User: The target is an (S)-ureidoglycine aminohydrolase cupin domain-containing protein from Actinomycetota, possibly one domain of it.

Target sequence: MQTSGYTMWSGENSSEAGIWECTAGPSYWSLEQNEFVHILSGSMTVTPDDGDSFFAGPGVTFLVPVGWKGTWDIHETLRKLYVLF

Starting minibinder: EEEEEEEAKKLIEEAAKIWLEIIDIVENMPLSKLAEAQNPDDKDPELQKVVKLMAKLVALLKKLSLEQVAKVIAIVVEEYQKKKEEEEKKKQQ

The two are predicted to dock like this:
């Protein structure tokens, strides 16, 4: 599992925005900031610890609120546009 | 109350517009170009535009509740879908 991050902007209180890319594989996430996401390419299944799974492929926009915990199971190399705020 | 609701609607619509504009620029960018965004000497006008749009978007999102951000998503999903459908129709003509 290989990750590449390209932070294009950063601001106050650790806010940032950029492009992130990761090869296939599962990972566990525990967010300390809100993350606003758009999937540019690739796909994954997102499984919250306390909710139903959903599929995220190209063209999907979603919000992951602060305090969210769960698994991102990447199926094909994923590239996302993201904002942490 | 009516003025606050109209202002929130304006911010929600503006945030959606900015997000869609960023997507339009970056979805067609090769990875080698995106990597250049970390170089402080790079003066690419499209990358500079994206950075400015990101700064503006973060400022707007920080003014919105998470319920209001969900409304931004609803607009983005609808408008992005319309754009993709229009592009598909043009390819079939």

Where do they meet?

Expert: Four binder helices cover a surface of target strands. The second and third meet target Tyr6, Met8 and Trp9, while the first and fourth meet target Phe36, His38 and Thr61. All structures and outcomes here are model predictions, plausible but not confirmed by measurement. Each variant mutates the reference, meaning the best binder so far, and is compared with it.

User: What does Gln38Lys + Val50Thr do?

Expert: By the model, this variant is about as likely to bind as the start, which remains the reference. Binder Gln38 rests against target Tyr6, whereas lysine only grazes that area. Threonine, similar in shape to valine, keeps the contact with target Met8.

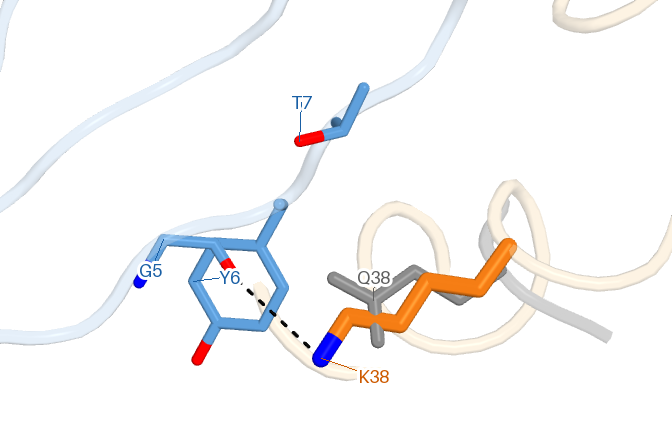
Gln38Lys near target Gly5, Tyr6 and Thr7, with the old side chain gray, the new one orange and target residues blue. Each close-up shows one of several predicted models, with close polar atoms joined by dashes; the description keeps to bonds found in a majority of the models.

User: And Ile23Thr + Leu31Phe?

Expert: The model makes binding less likely. Threonine still meets target His38, and phenylalanine adds target Glu21 to leucine's contacts with Tyr6 and Arg79. Binder Glu27 gains a hydrogen bond to target His38, but binder Trp19 loses its own to target Thr61. Either mutation could be responsible.

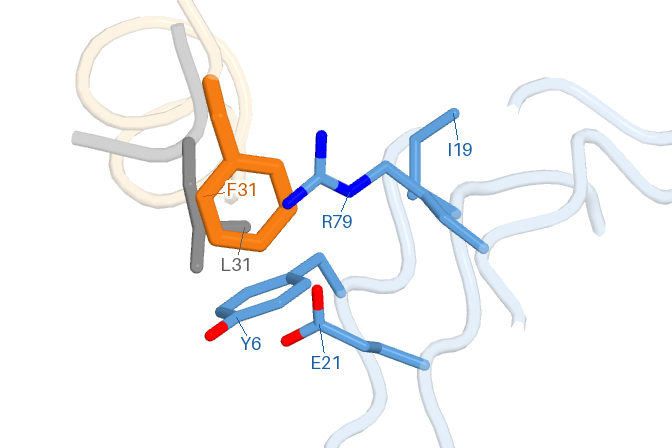
Leu31Phe beside target Tyr6, Ile19, Glu21 and Arg79.

User: What about Gln38His + Leu61Phe?

Expert: The predicted chance of binding hardly moves, so neither is kept. The new histidine hydrogen-bonds to the backbone of target Thr7, and phenylalanine reaches target Val83 as well as Phe36 and Phe85. Extra contacts need not make a better design.

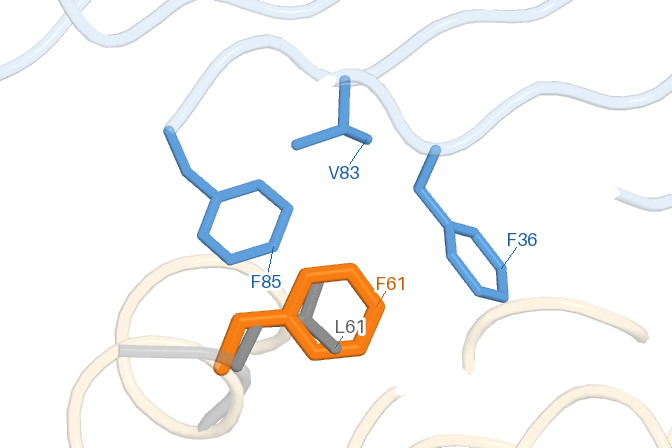
Leu61Phe with target Phe36, Val83 and Phe85.

User: How does Ile23Lys + Ala55Lys fare?

Expert: It is far less likely to bind, according to the model. The lysines still meet target His38 and Trp9 respectively, but binder Trp19 leaves target Thr61 and binder Val26 leaves target Leu40. Partly burying charges where nonpolar groups sat may be costly.

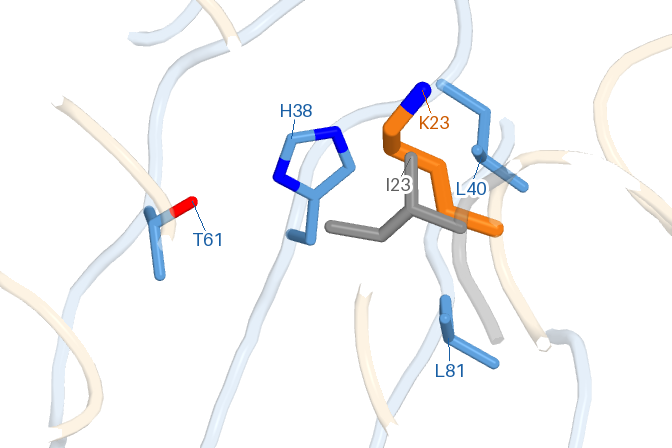
Ile23Lys among target His38, Leu40, Thr61 and Leu81.

User: What happens with Ile23Gly + Leu61Met?

Expert: Binding becomes far less likely in the model. Glycine gives up target His38, and binder Trp19 again loses target Thr61, while methionine keeps target Phe36 and Phe85. Glycine may leave a gap and loosen the first helix, though its effect is not isolated.

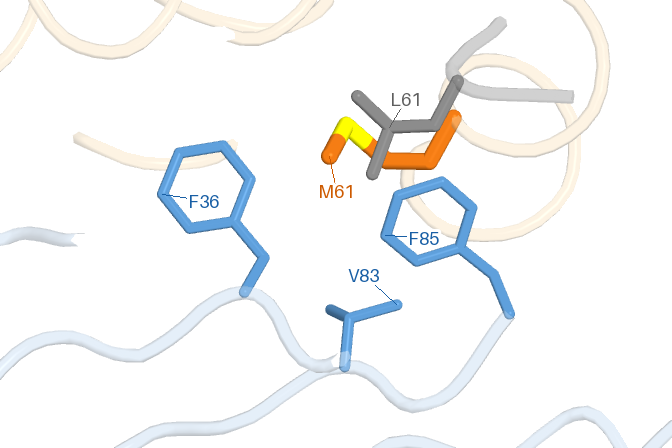
Leu61Met beside target Phe36, Val83 and Phe85.

User: And Leu47Ile + Val51Met + Val58Phe + Val69Ile?

Expert: The model finds this about equally likely to bind, and the reference stands. Binder Phe58 extends beyond target Trp9 to Glu12, Ser15 and Phe85, and binder Ile69 also gains target Phe85. Perhaps offsetting that, binder Met51 only brushes target Met8 and Trp9, where valine sat snugly. Binder position 47 stays peripheral.

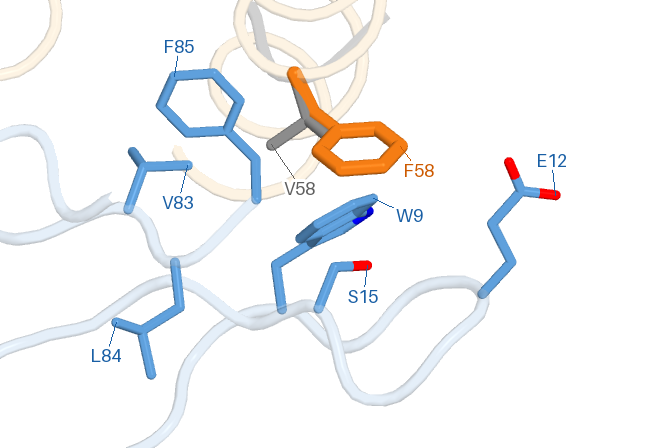
Val58Phe with target Trp9, Glu12, Ser15 and Phe85.

User: What comes of Trp19Phe + Leu34Ile + Ala55Gly + Ile73Ala?

Expert: This variant is more likely to bind, by the model, and becomes the reference. In the first helix, binder Phe19 keeps target Phe36, His38 and Leu81 but sheds tryptophan's other contacts, including the hydrogen bond to target Thr61. In the second, binder Ile34 adds target Tyr6 and Met8 to Ile19. Glycine scarcely reaches target Trp9, and alanine loses target Phe62 and Leu63. Smaller side chains may let the helices settle better against the strands, but no single mutation can take the credit.

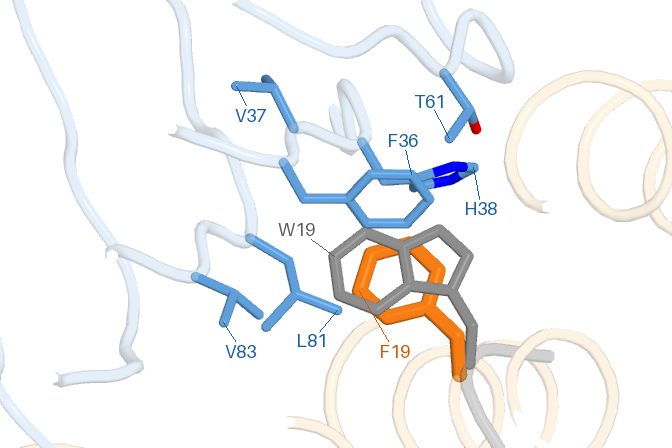
Trp19Phe among target Phe36, His38, Thr61 and Leu81.

User: What does Ile34Trp + Val76Gln do?

Expert: It leaves the design less likely to bind in the model. Tryptophan meets the same target residues as isoleucine, and glutamine turns a packing contact with target Thr61 into a hydrogen bond. Binder Ala37 and Gln38 both lose target Met8, so the bulky ring may be displacing its neighbours.

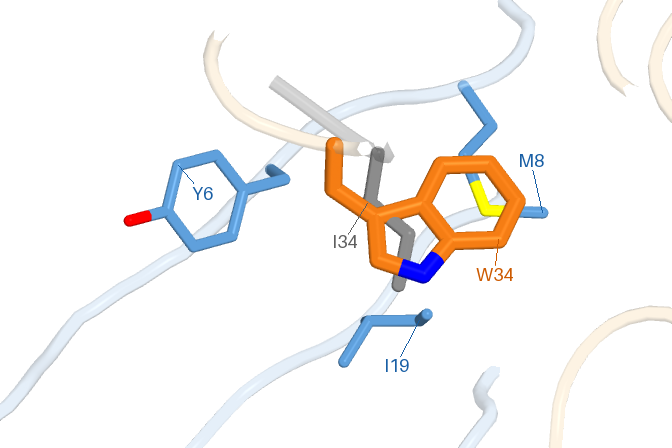
Ile34Trp beside target Tyr6, Met8 and Ile19.

User: And Glu27Gln + Ala37Pro + Leu66Phe + Tyr80Phe?

Expert: Binding is predicted to be less likely. Proline loses alanine's contact with target Met8, and binder Gln38 leaves target Thr7 and Met8, possibly because proline distorts the second helix. Binder Phe66 adds target Val64 and Pro65, while the other two mutations leave their contacts unchanged.

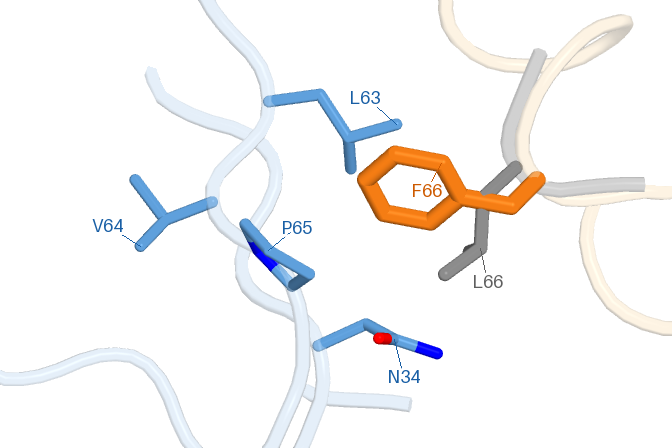
Leu66Phe near target Leu63, Val64 and Pro65.

User: How about Val26Met + Ile34Thr?

Expert: The model judges it less likely to bind. Binder position 26 shifts from target Ile19 to Met8 and Leu81, and binder Gln38 loses target Thr7 and Met8. Threonine keeps isoleucine's partners, but its hydroxyl may suit this largely nonpolar patch poorly.

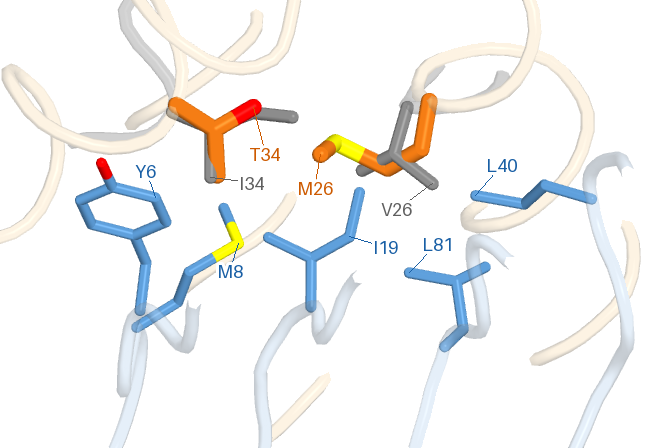
Ile34Thr and Val26Met with target Tyr6, Met8, Ile19 and Leu81.

User: What follows from Glu27Ser + Ala37Glu + Gly55Asn + Val77Met?

Expert: This combination is less likely to bind, by the model. Asparagine gains target Trp9, methionine adds target Val60 to Thr61, and serine stays marginal. However, binder Val51 loses target Trp9, and binder positions 37 and 38 come away from target Met8, which may outweigh the gains.

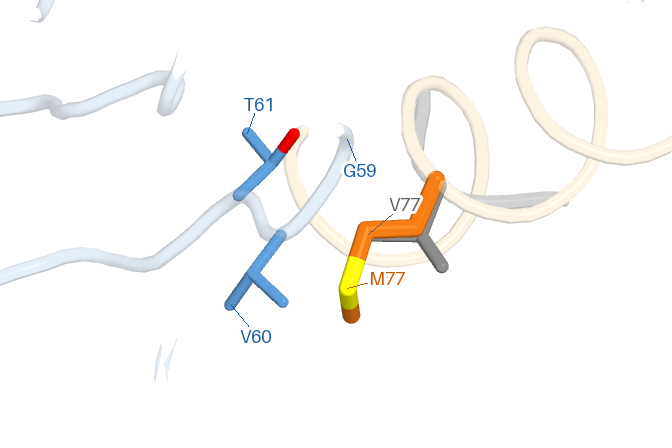
Val77Met beside target Gly59, Val60 and Thr61.

User: And Glu1Asn + Val69Leu?

Expert: The model makes binding more likely, and both mutations enter the reference. Binder position 1 has no lasting target contact either way. In the fourth helix, leucine meets target Phe36, Leu63 and Phe85, just as valine does. Elsewhere, binder Phe19, Val26 and Leu66 gain target Thr61, Met8 and Pro65 respectively. Leucine is longer and favors helices, so it may fit this hydrophobic patch better, although it is never tested alone.

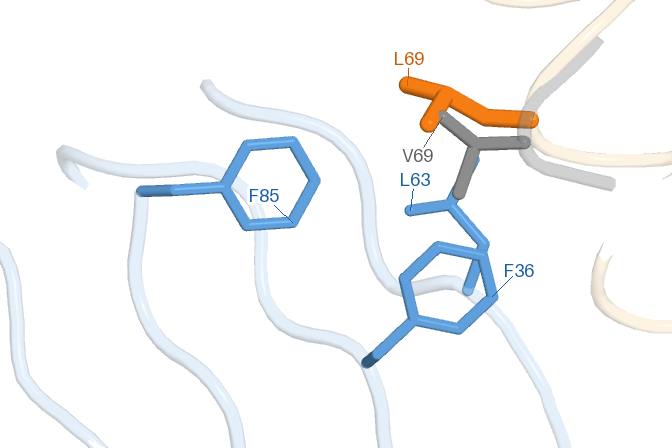
Val69Leu among target Phe36, Leu63 and Phe85.

User: What about Leu31Ala + Met54Leu + Val58Lys + Leu61Lys?

Expert: It is far less likely to bind, and the model cannot place it reliably, so the new contacts are unknown. In the reference, binder Val58 covers target Trp9, and binder Leu61 covers target Phe36 and Phe85. Charges there plausibly disrupt hydrophobic packing, though the other two mutations also alter interface residues.

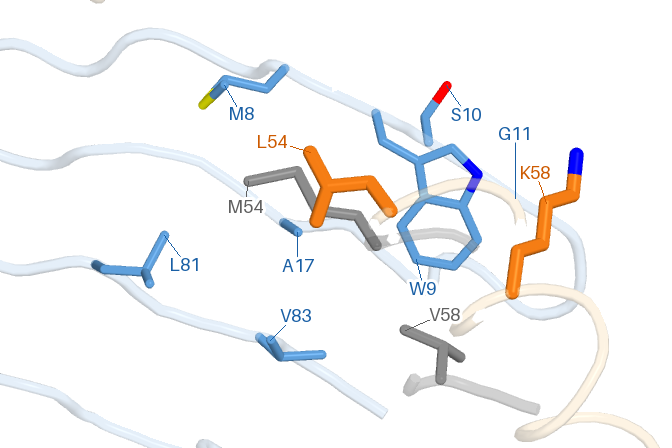
Met54Leu and Val58Lys with target Met8, Trp9 and Ala17.

User: How does Leu31Phe + Tyr80Lys compare?

Expert: By the model, binding is less likely. Phenylalanine adds target Ile19 and Glu21, but binder Val26 and Gln38 lose target Met8. Binder Tyr80 lies against target His38 and Gly59, whereas lysine only skims the histidine, so losing that ring may contribute.

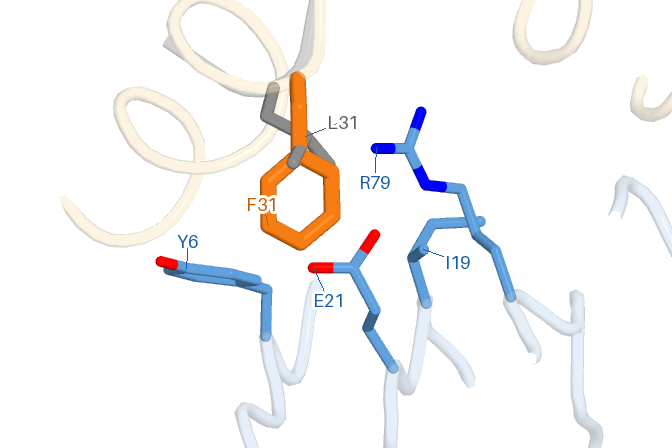
Leu31Phe near target Tyr6, Ile19, Glu21 and Arg79.

User: And Phe19Val + Met54Trp + Gly55Tyr + Leu66Lys?

Expert: The model rates this far less likely to bind. Valine keeps only target Phe36 of phenylalanine's partners. Tryptophan trades target Trp9 for Gly18, Ile19 and Leu81, tyrosine meets target Trp9, and lysine stays on target Pro65. A hollow under the first helix and added bulk on the third may spoil the fit.

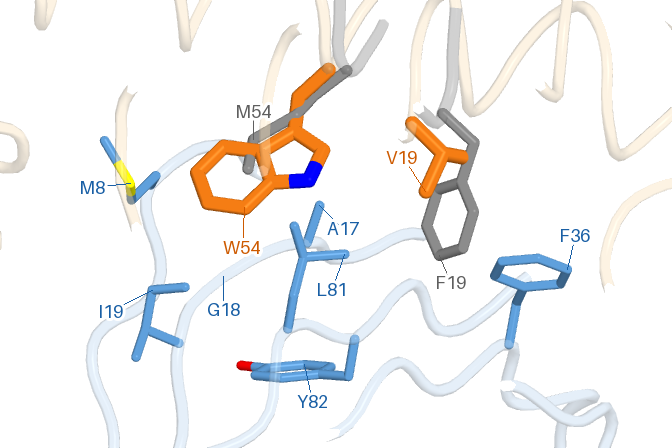
Met54Trp and Phe19Val with target Met8, Ala17, Ile19, Phe36 and Leu81.

User: What does Phe19Leu + Ile23Leu + Met54Asp + Leu66Val do?

Expert: Binding is far less likely, the model predicts. Binder Leu19 retains only target Phe36, although binder Leu23 picks up target Leu81. Binder position 66 moves from target Pro65 to Leu63. Aspartate loses target Met8 and puts a charge against target Trp9 and Ala17, probably a poor substitute for methionine's flexible nonpolar chain.

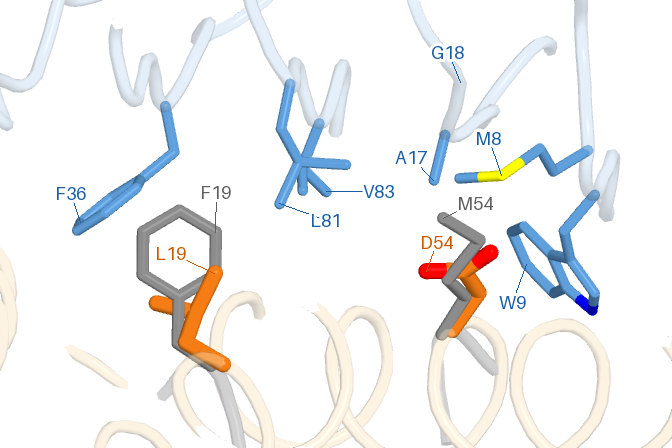
Met54Asp and Phe19Leu with target Met8, Trp9, Ala17 and Phe36.

User: What about Val72Ala + Val77Ala?

Expert: It is about as likely to bind in the model, so the reference stays. Binder Ala72 still meets target Phe36, while binder Ala77 nearly loses target Thr61. Neither valine's extra bulk appears essential.

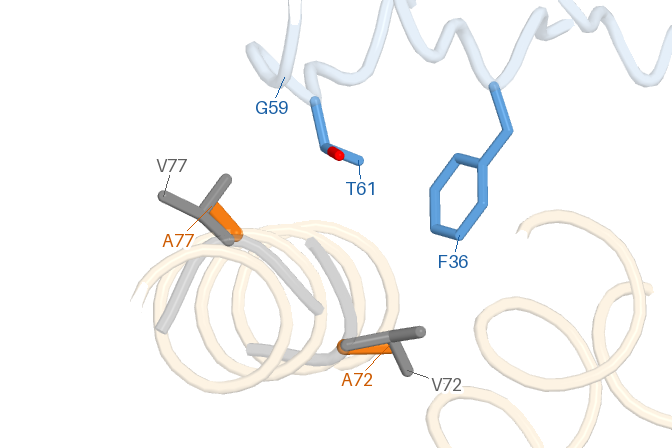
Val72Ala and Val77Ala beside target Phe36, Gly59 and Thr61.

User: And Leu31Tyr + Leu66Arg?

Expert: This pair makes binding less likely, by the model. Tyrosine adds target Glu21 and arginine stays on target Pro65, but binder Phe19 loses target His38, and binder Val26 loses target Met8 and Ile19. As with phenylalanine, a ring at binder position 31 may shift nearby packing.

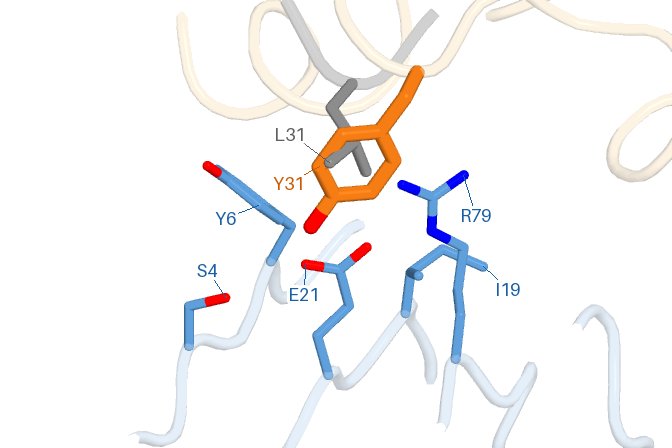
Leu31Tyr near target Tyr6, Glu21 and Arg79.

User: How does Phe19Glu + Val26Glu + Ile34Asp + Val51Ile fare?

Expert: The model finds it less likely to bind. Binder Glu26 forms a salt bridge with target Arg79, but binder Glu19 keeps only target Phe36, and aspartate has no lasting target contact. Binder position 51 swaps target Trp9 for Met8. The salt bridge apparently cannot repay the lost hydrophobic packing.

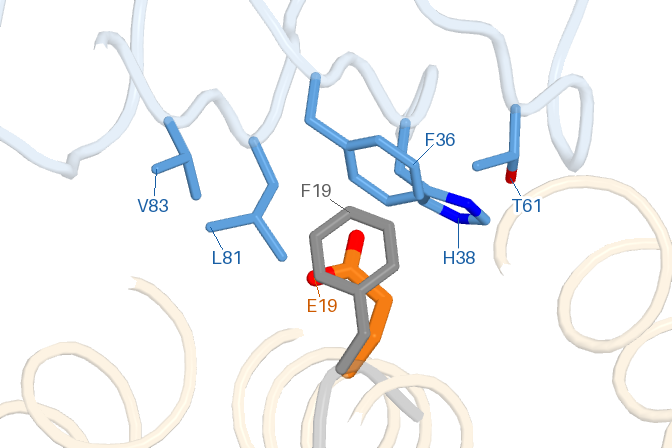
Phe19Glu among target Phe36, His38, Thr61 and Leu81.

User: Which design is best overall?

Expert: The one carrying Glu1Asn + Trp19Phe + Leu34Ile + Ala55Gly + Val69Leu + Ile73Ala. By the model, it is far more likely to bind than the start, and its interface is confidently predicted.

Final sequence: NEEEEEEAKKLIEEAAKIFLEIIDIVENMPLSKIAEAQNPDDKDPELQKVVKLMGKLVALLKKLSLEQLAKVAAIVVEEYQKKKEEEEKKKQQ

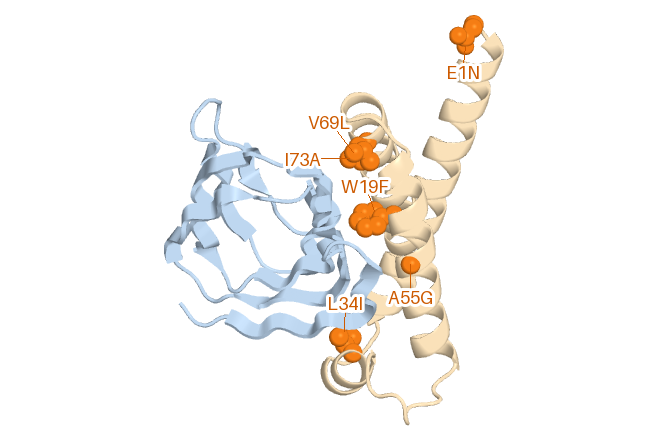
The final complex, with the target pale blue, the binder pale orange and side chains that differ from the start as orange spheres.

User: What does this target want from a binder?

Expert: The predictions favor closely fitted nonpolar side chains, though grouped mutations make each preference an inference. Binder Phe19, Leu61 and Leu69 surround target Phe36, while binder Ile23 and Tyr80 cover target His38. Binder Val26, Leu31, Ile34 and Met54 supply medium-sized hydrophobic groups to the patch formed by target Tyr6, Met8, Trp9 and Ile19, supported by binder Ala37 and Gln38. Small residues suffice at binder positions 55 and 73.

The predictions disfavor variants that put charges into this core, remove the ring at binder position 19, add rings at 31 or 34, or replace Ile23 or Ala37. Added hydrogen bonds and salt bridges do not appear to make up for disturbed packing.